Client: The target is the exodeoxyribonuclease 7 small subunit from Planctomycetota: MAKKTRKQAEDDSSEPLRFEEAASELESIIDRLEEGDIPLEESLEAYGRGRALLTRCRSILDAAATEIAEVELDADASDAGEDA

The starting minibinder is: SMRESERRQEKLLRKLQAKDLPEVSSEAARIIEENRKEAGLTIDEYIALAKEEIAENEEIAASGGPAAELRALFFINGSYMEIAVLEILKARQ

Folding the sequences together gives this model.
Amino acid sequence: MAKKTRKQAEDDSSEPLRFEEAASELESIIDRLEEGDIPLEESLEAYGRGRALLTRCRSILDAAATEIAEVELDADASDAGEDA
Amino acid sequence: SMRESERRQEKLLRKLQAKDLPEVSSEAARIIEENRKEAGLTIDEYIALAKEEIAENEEIAASGGPAAELRALFFINGSYMEIAVLEILKARQ
């Protein structure tokens, strides 16, 4: 199968470099864990950081999809009650 | 499960509304459509492909080590975004 996805939205990351930085740090963490040369404590810390970076990346991507659907809406604010 | 994921996603999206996300959204939509057109797939076909990739990556995450899990979860995030964007585009046609 041809590569369906080359890179996520990070190809043009001049906006908040945070997505590109998070993705790059995550890739670094993955490489370290794959090498298997690091102590257990260090592996657990790297994994935890990787999970935090994934959460941030997911949040950025989810927000991007919502913006495309509609403007930053308060259309459902009557239900949600969540603050920004 | 699915209910919890949908609720978390909606809450996170609302909290991020105040950030500078519009430019990322426009770029993501362009890239996703470009990739779809390169593959020669309809919107429905591309959504189906993305769902299959989610399932494959979920298996990798469940059976792999920590590195494989992180990589698989990153791709799953991208696939969910692709689906969300494509469903929006489909609804606007």

Consultant: Every structure and outcome here is a computed prediction, not an experimental measurement.

Client: What does Q9N/Y46W do to the binder?

Consultant: It ranks lower than the start. Neither Gln9 in binder helix 1 nor Tyr46 in helix 3 has a steady target contact, and the mutant cannot be placed reliably, so contacts don't explain the drop.

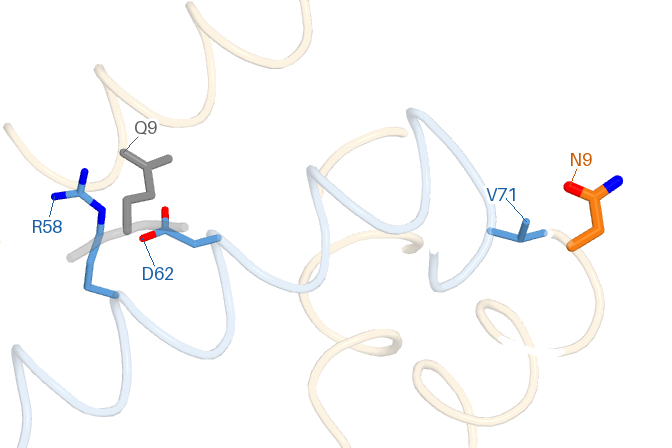
Q9N overlaid on the earlier pose, with the old side chain gray, the new one orange, and target Arg58, Asp62 and Val71 blue. In every panel, a dashed line is a polar contact in that particular model; the text goes by what most predictions agree on, which may be fewer bonds.

Client: What about N77I, in helix 4?

Consultant: Predicted affinity falls. Binder Asn77 hydrogen-bonds to the backbone of target Leu54 and rests against Arg58. The mutant's placement is uncertain, but bulky, beta-branched isoleucine may fit poorly so close to the target helix.

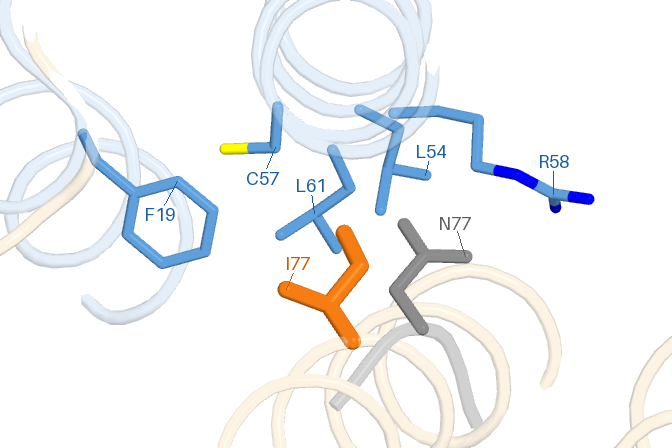
N77I with target Phe19, Leu54, Cys57, Arg58 and Leu61.

Client: And K19W, in helix 1?

Consultant: It ranks lower, so the start remains the working design. Binder Lys19 has no regular partner on the target, and with no dependable pose for the mutant, the cause is unclear.

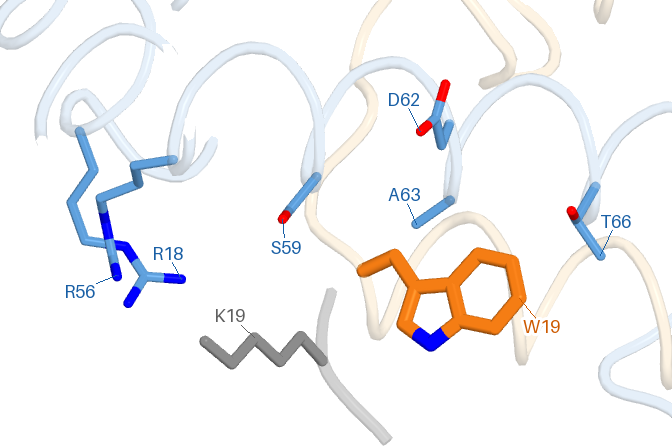
K19W overlaid on the earlier pose, with target residues including Arg18, Ser59 and Asp62.

Client: How does E27N fare?

Consultant: It ranks about the same and is not kept. Neither side chain at this helix 2 position steadily engages the target. The pose shifts, taking binder Leu21 off target Ala63 and bringing binder Glu23 near the like-charged target Glu20.

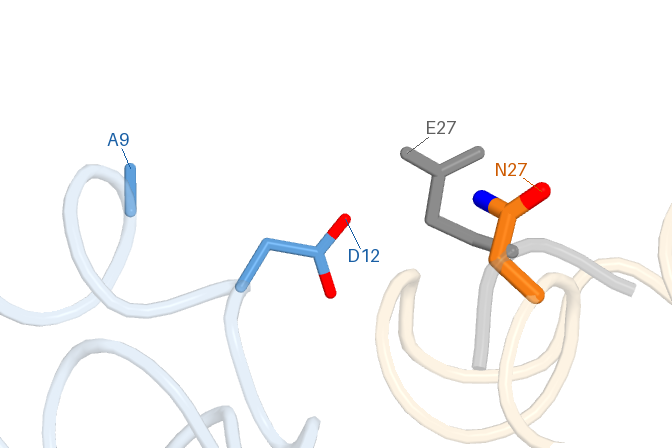
E27N with target Ala9 and Asp12.

Client: What happens with Y80E, in helix 4?

Consultant: It is predicted to strengthen binding. Binder Tyr80 lies against target Arg58, whereas Glu80 forms a salt bridge with it as the pose shifts. A negative carboxylate probably suits that positive side chain better than an aromatic ring does. This mutant becomes the working design.

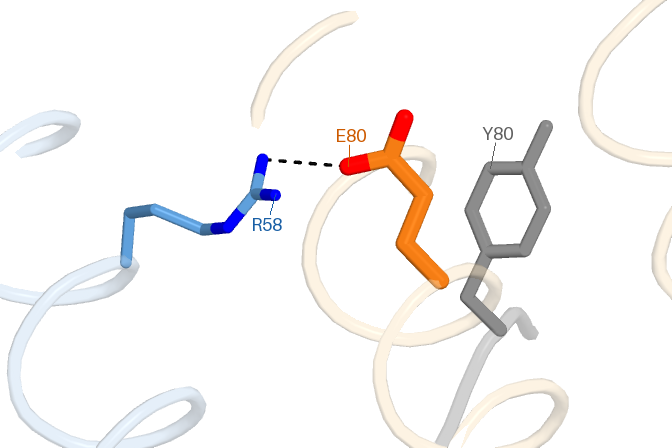
Y80E with target Arg58.

Client: And D20G/N77A?

Consultant: Predicted affinity rises sharply, and both mutations join the working design. In a binder loop, Asp20 has no steady contact, while Gly20 grazes target Glu20. Binder Ala77 gives up the hydrogen bond to target Leu54 but stays against Arg58. Binder Leu16 and Gln17 now meet target Phe19 and Glu20 respectively, and binder Ser25 trades contact with target Ile68 for a hydrogen bond to Glu67.

Small, helix-friendly alanine may fit where isoleucine does not, and glycine may relax the loop or remove charge repulsion. Neither mutation can be credited alone.

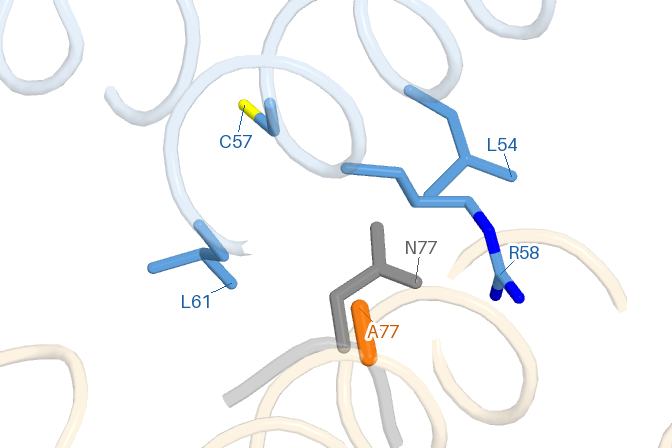
N77A with target Leu54, Cys57, Arg58 and Leu61.

Client: What does G20E do?

Consultant: It ranks far lower. The new glutamate loses glycine's light touch on target Glu20. Binder Leu16 moves from target Phe19 to Ile68 and Val71, and binder Gln17 leaves target Glu20. This suggests the loop benefits from glycine's flexibility, its lack of charge, or both.

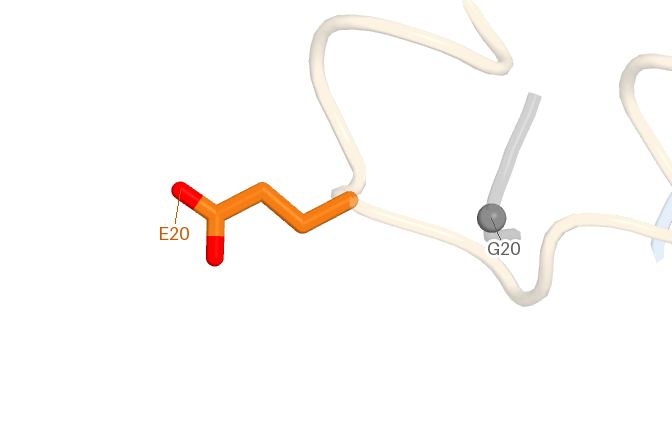
G20E, with the earlier binder overlaid on the new pose.

Client: How about R14K/L73Y?

Consultant: The pair is predicted to weaken binding. In binder helix 1, Arg14 brushes target Glu27, and Lys14 does not. In helix 4, Tyr73 contacts target Leu54 just as Leu73 does, while elsewhere binder Ser25 loses target Ala64. Tyrosine may be too bulky here, but either mutation could be responsible.

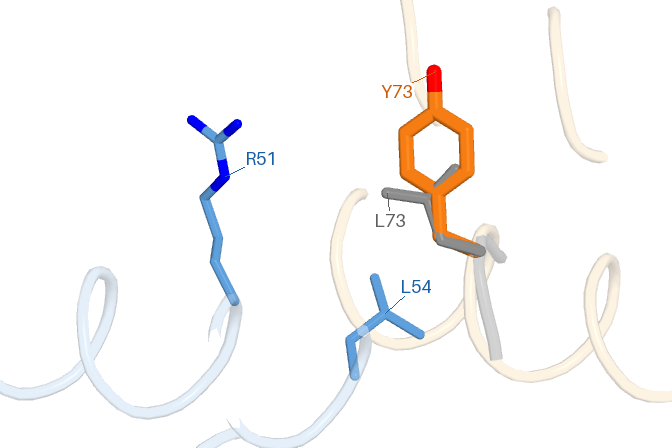
L73Y with target Arg51 and Leu54.

Client: And R14P/E69D?

Consultant: Predicted affinity falls steeply. Glu69, in binder helix 4, lies against target Tyr47, hydrogen-bonds to it and forms a salt bridge with Arg51. The shorter Asp69 keeps the tyrosine contacts but loses the bridge. Binder Pro14 loses the faint contact with target Glu27 and may also disrupt helix 1, since proline cannot donate a backbone hydrogen bond.

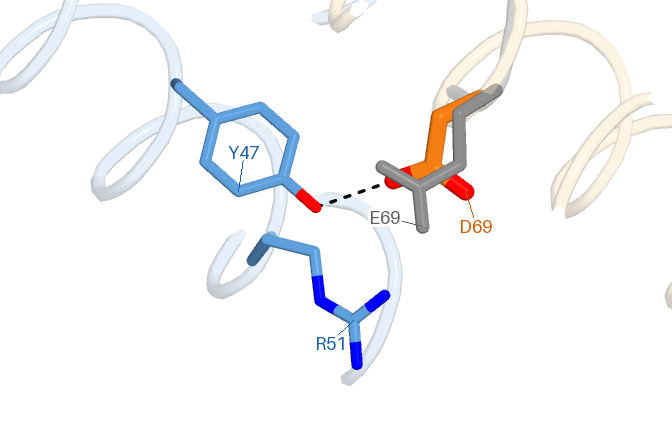
E69D with target Tyr47 and Arg51.

Client: What comes of L70A/I88Q, both in helix 4?

Consultant: That mutant ranks much lower. Binder Leu70 nestles among target Leu26, Ile30, Tyr47, Gly50 and Arg51, while binder Ile88 covers target Ile68, Ala69 and Glu72. The new pose is unreliable, but shrinking one side chain and making the other polar plausibly costs hydrophobic packing at both ends of the helix.

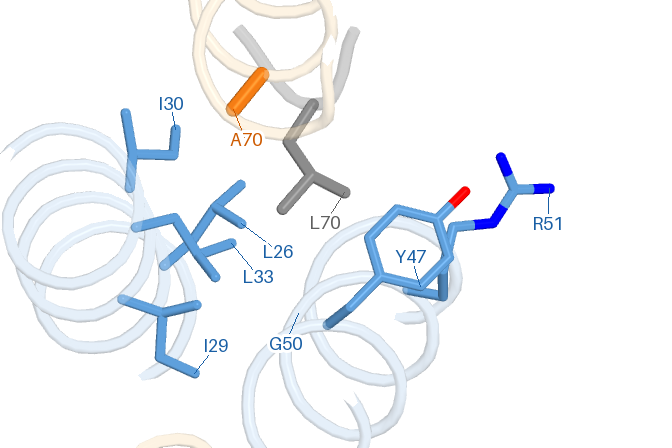
L70A overlaid on the earlier pose, with target residues including Leu26, Ile30 and Tyr47.

Client: And S79N, in the same helix?

Consultant: Predicted affinity is essentially unchanged, and the working design keeps Ser79. Neither serine nor asparagine makes a lasting contact with the target.

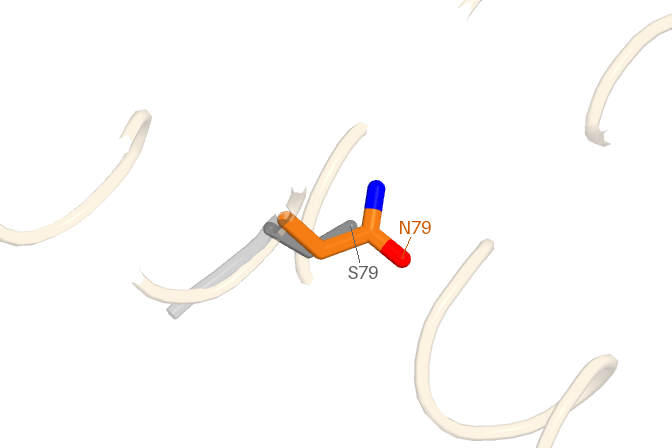
S79N on the binder.

Client: What about Q17M/R71M?

Consultant: It ranks about level and is not carried forward. In binder helix 1, Met17 keeps Gln17's contacts with target Glu20 and Ala23 and adds Phe19. In helix 4, Met71 stays against target Ile30 but lacks Arg71's salt bridge to target Glu34. A gain and a loss may cancel, or both may be small.

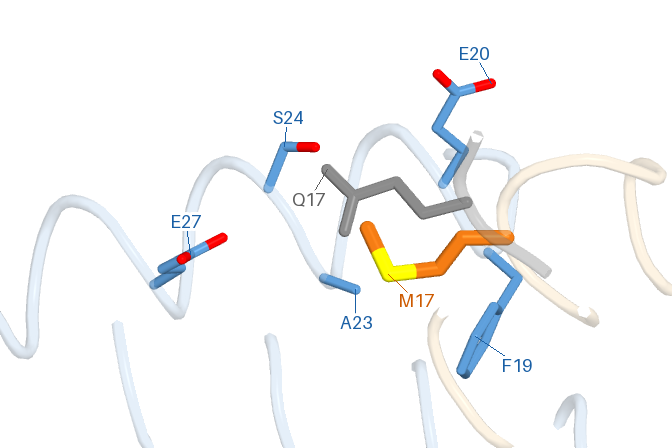
Q17M with target Phe19, Glu20, Ala23, Ser24 and Glu27.

Client: How does S26E compare?

Consultant: The ranking holds about steady, so the working design stays. Neither serine nor glutamate at this helix 2 position finds a consistent partner on the target.

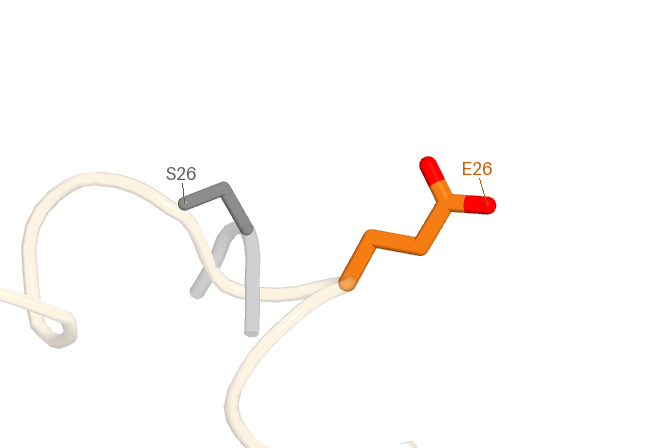
S26E, with the earlier binder overlaid on the new pose.

Client: And E69L/R92P?

Consultant: It is predicted to weaken binding greatly. Binder Leu69 still touches target Tyr47 but loses both the hydrogen bond and the salt bridge to Arg51. Near the end of binder helix 4, Arg92 contacts target Glu72 and Asp76, forming a salt bridge with the former, whereas Pro92 reaches neither. The pose also shifts, pulling binder Leu16 off target Phe19. Lost charge pairing at both sites is a likely cause.

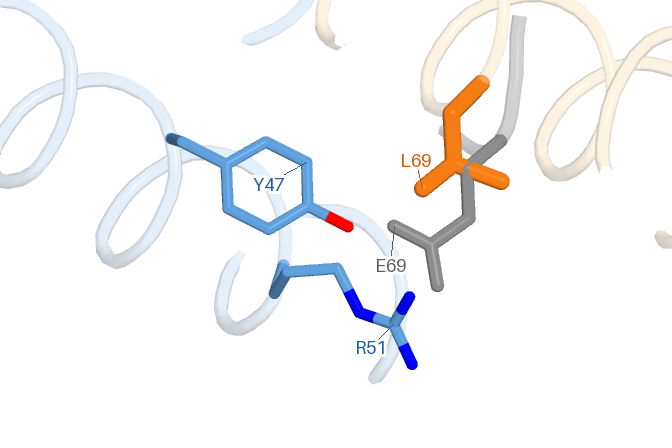
E69L with target Tyr47 and Arg51.

Client: What does E69W/R92H do at those positions?

Consultant: It also ranks far lower. The mutant has no trustworthy pose, so its contacts are unknown. Tryptophan and a mostly neutral histidine are unlikely to replace the salt bridges to target Arg51 and Glu72.

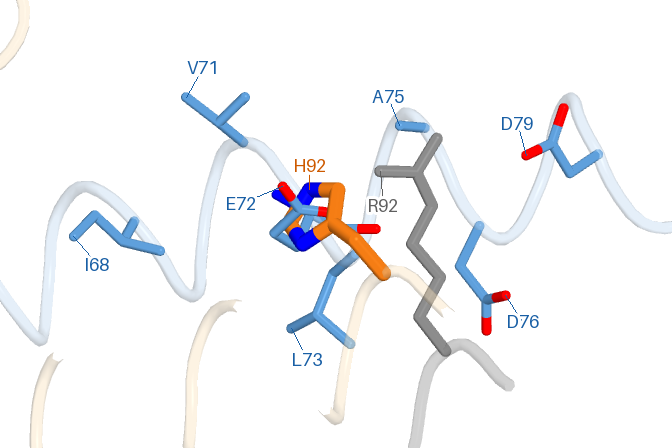
R92H overlaid on the earlier pose, with target residues including Glu72, Ala75 and Asp76.

Client: How about R71L?

Consultant: Predicted affinity falls. Binder Leu71 retains contact with target Ile30 but loses the salt bridge to Glu34, although binder Ala29 gains target Ile68. The bridge probably helps. In Q17M/R71M, methionine may fit this site better than leucine, or Met17 may compensate.

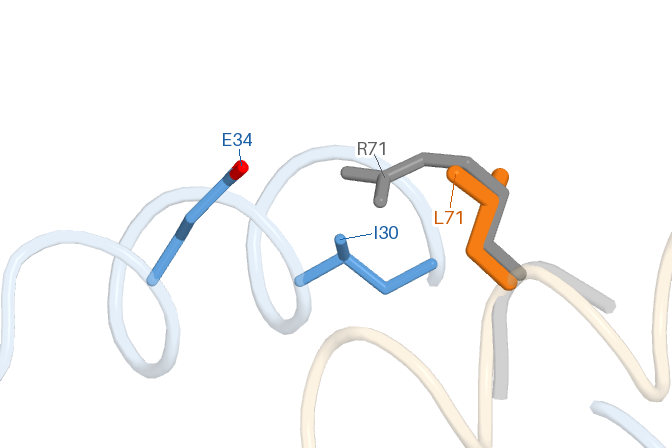
R71L with target Ile30 and Glu34.

Client: And V24N, in the loop before helix 2?

Consultant: It ranks higher and becomes the working design. Binder Val24 touches target Phe19 and Ile60, whereas Asn24 has no steady contact. Elsewhere, binder Ala29 gains target Ile68 and binder Met81 gains target Ala64. The local loss doesn't explain the improvement, though releasing the loop might let helices 2 and 4 settle better.

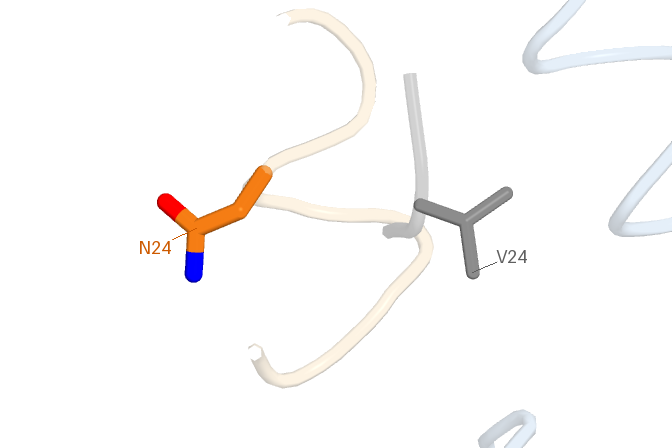
V24N, with the earlier binder overlaid on the new pose.

Client: What happens with L21I/L73R?

Consultant: Predicted affinity falls a long way. Leu21 in the binder loop leans on target Phe19, and binder Leu73 on target Leu54. The mutant cannot be positioned with confidence. Arginine may be unwelcome beside a hydrophobic patch flanked by target Arg51 and Arg58, and isoleucine's branching could also disturb the loop.

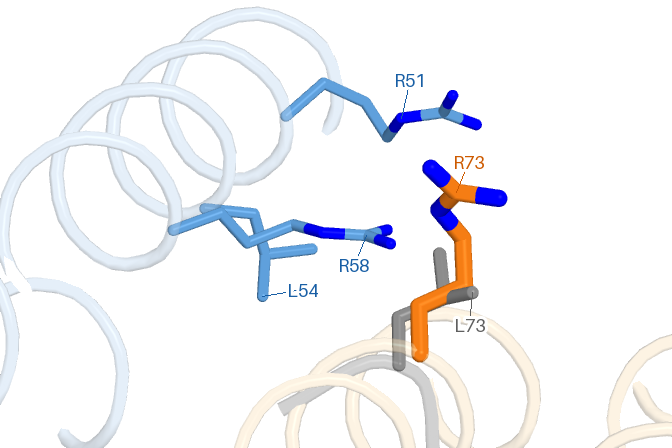
L73R overlaid on the earlier pose, with target Arg51, Leu54 and Arg58.

Client: And Q17N?

Consultant: It ranks much lower. Binder Gln17 now spans target Phe19, Glu20 and Ala23. The shorter Asn17 adds a hydrogen bond to the backbone of target Glu20 but loses Ala23. Binder Pro22 gains target Ile60, while binder Leu16 and Met81 lose target Phe19 and Ala64 respectively. Since methionine appears tolerated here, reach may matter more than an extra hydrogen bond.

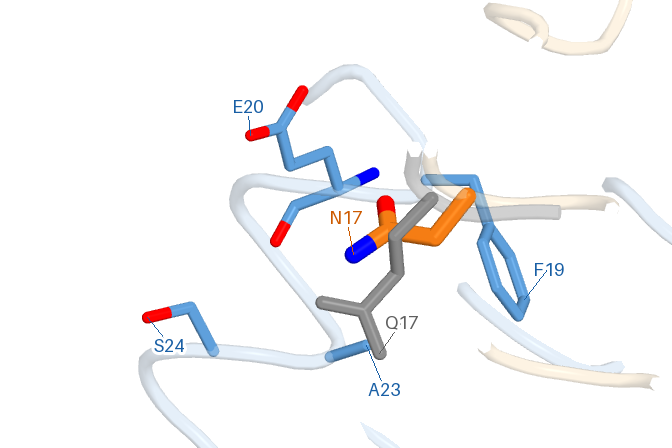
Q17N with target Phe19, Glu20, Ala23 and Ser24.

Client: Which design is best overall?

Consultant: The one carrying D20G/V24N/N77A/Y80E, which ranks far higher than the start and has a confidently predicted interface: SMRESERRQEKLLRKLQAKGLPENSSEAARIIEENRKEAGLTIDEYIALAKEEIAENEEIAASGGPAAELRALFFIAGSEMEIAVLEILKARQ

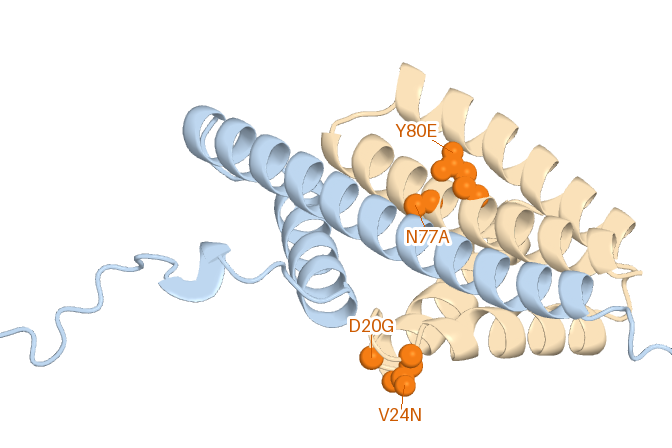
The final complex, with the target pale blue, the binder pale orange and the side chains changed by D20G/V24N/N77A/Y80E as orange spheres.

Client: So what does this target want from a binder?

Consultant: The predictions favor a long helix with a hydrophobic face. Binder Leu70, Leu73 and Phe74 cover the target surface around Ile30, Tyr47 and Leu54, and binder Met81 and Ile88 continue along target Leu61 and Ile68. The roles of Phe74 and Met81 rest on modelled contacts alone.

Around that face, they favor complementary charges: binder Glu69 and Glu80 for target Arg51 and Arg58, binder Arg71 for target Glu34, and binder Arg92 for target Glu72 and Asp76. The binder also ranks best with a small Ala77 together with Gly20, a long side chain at position 17 beside target Phe19 and Ala23, and asparagine rather than valine at 24.

They disfavor isoleucine at binder position 77, glutamate at 20, leucine at 71 and asparagine at 17. On the less certain evidence of paired mutations, they also argue against breaking the salt bridges at 69 and 92, replacing the hydrophobic residues at 70, 73 and 88, and substituting proline into the helices.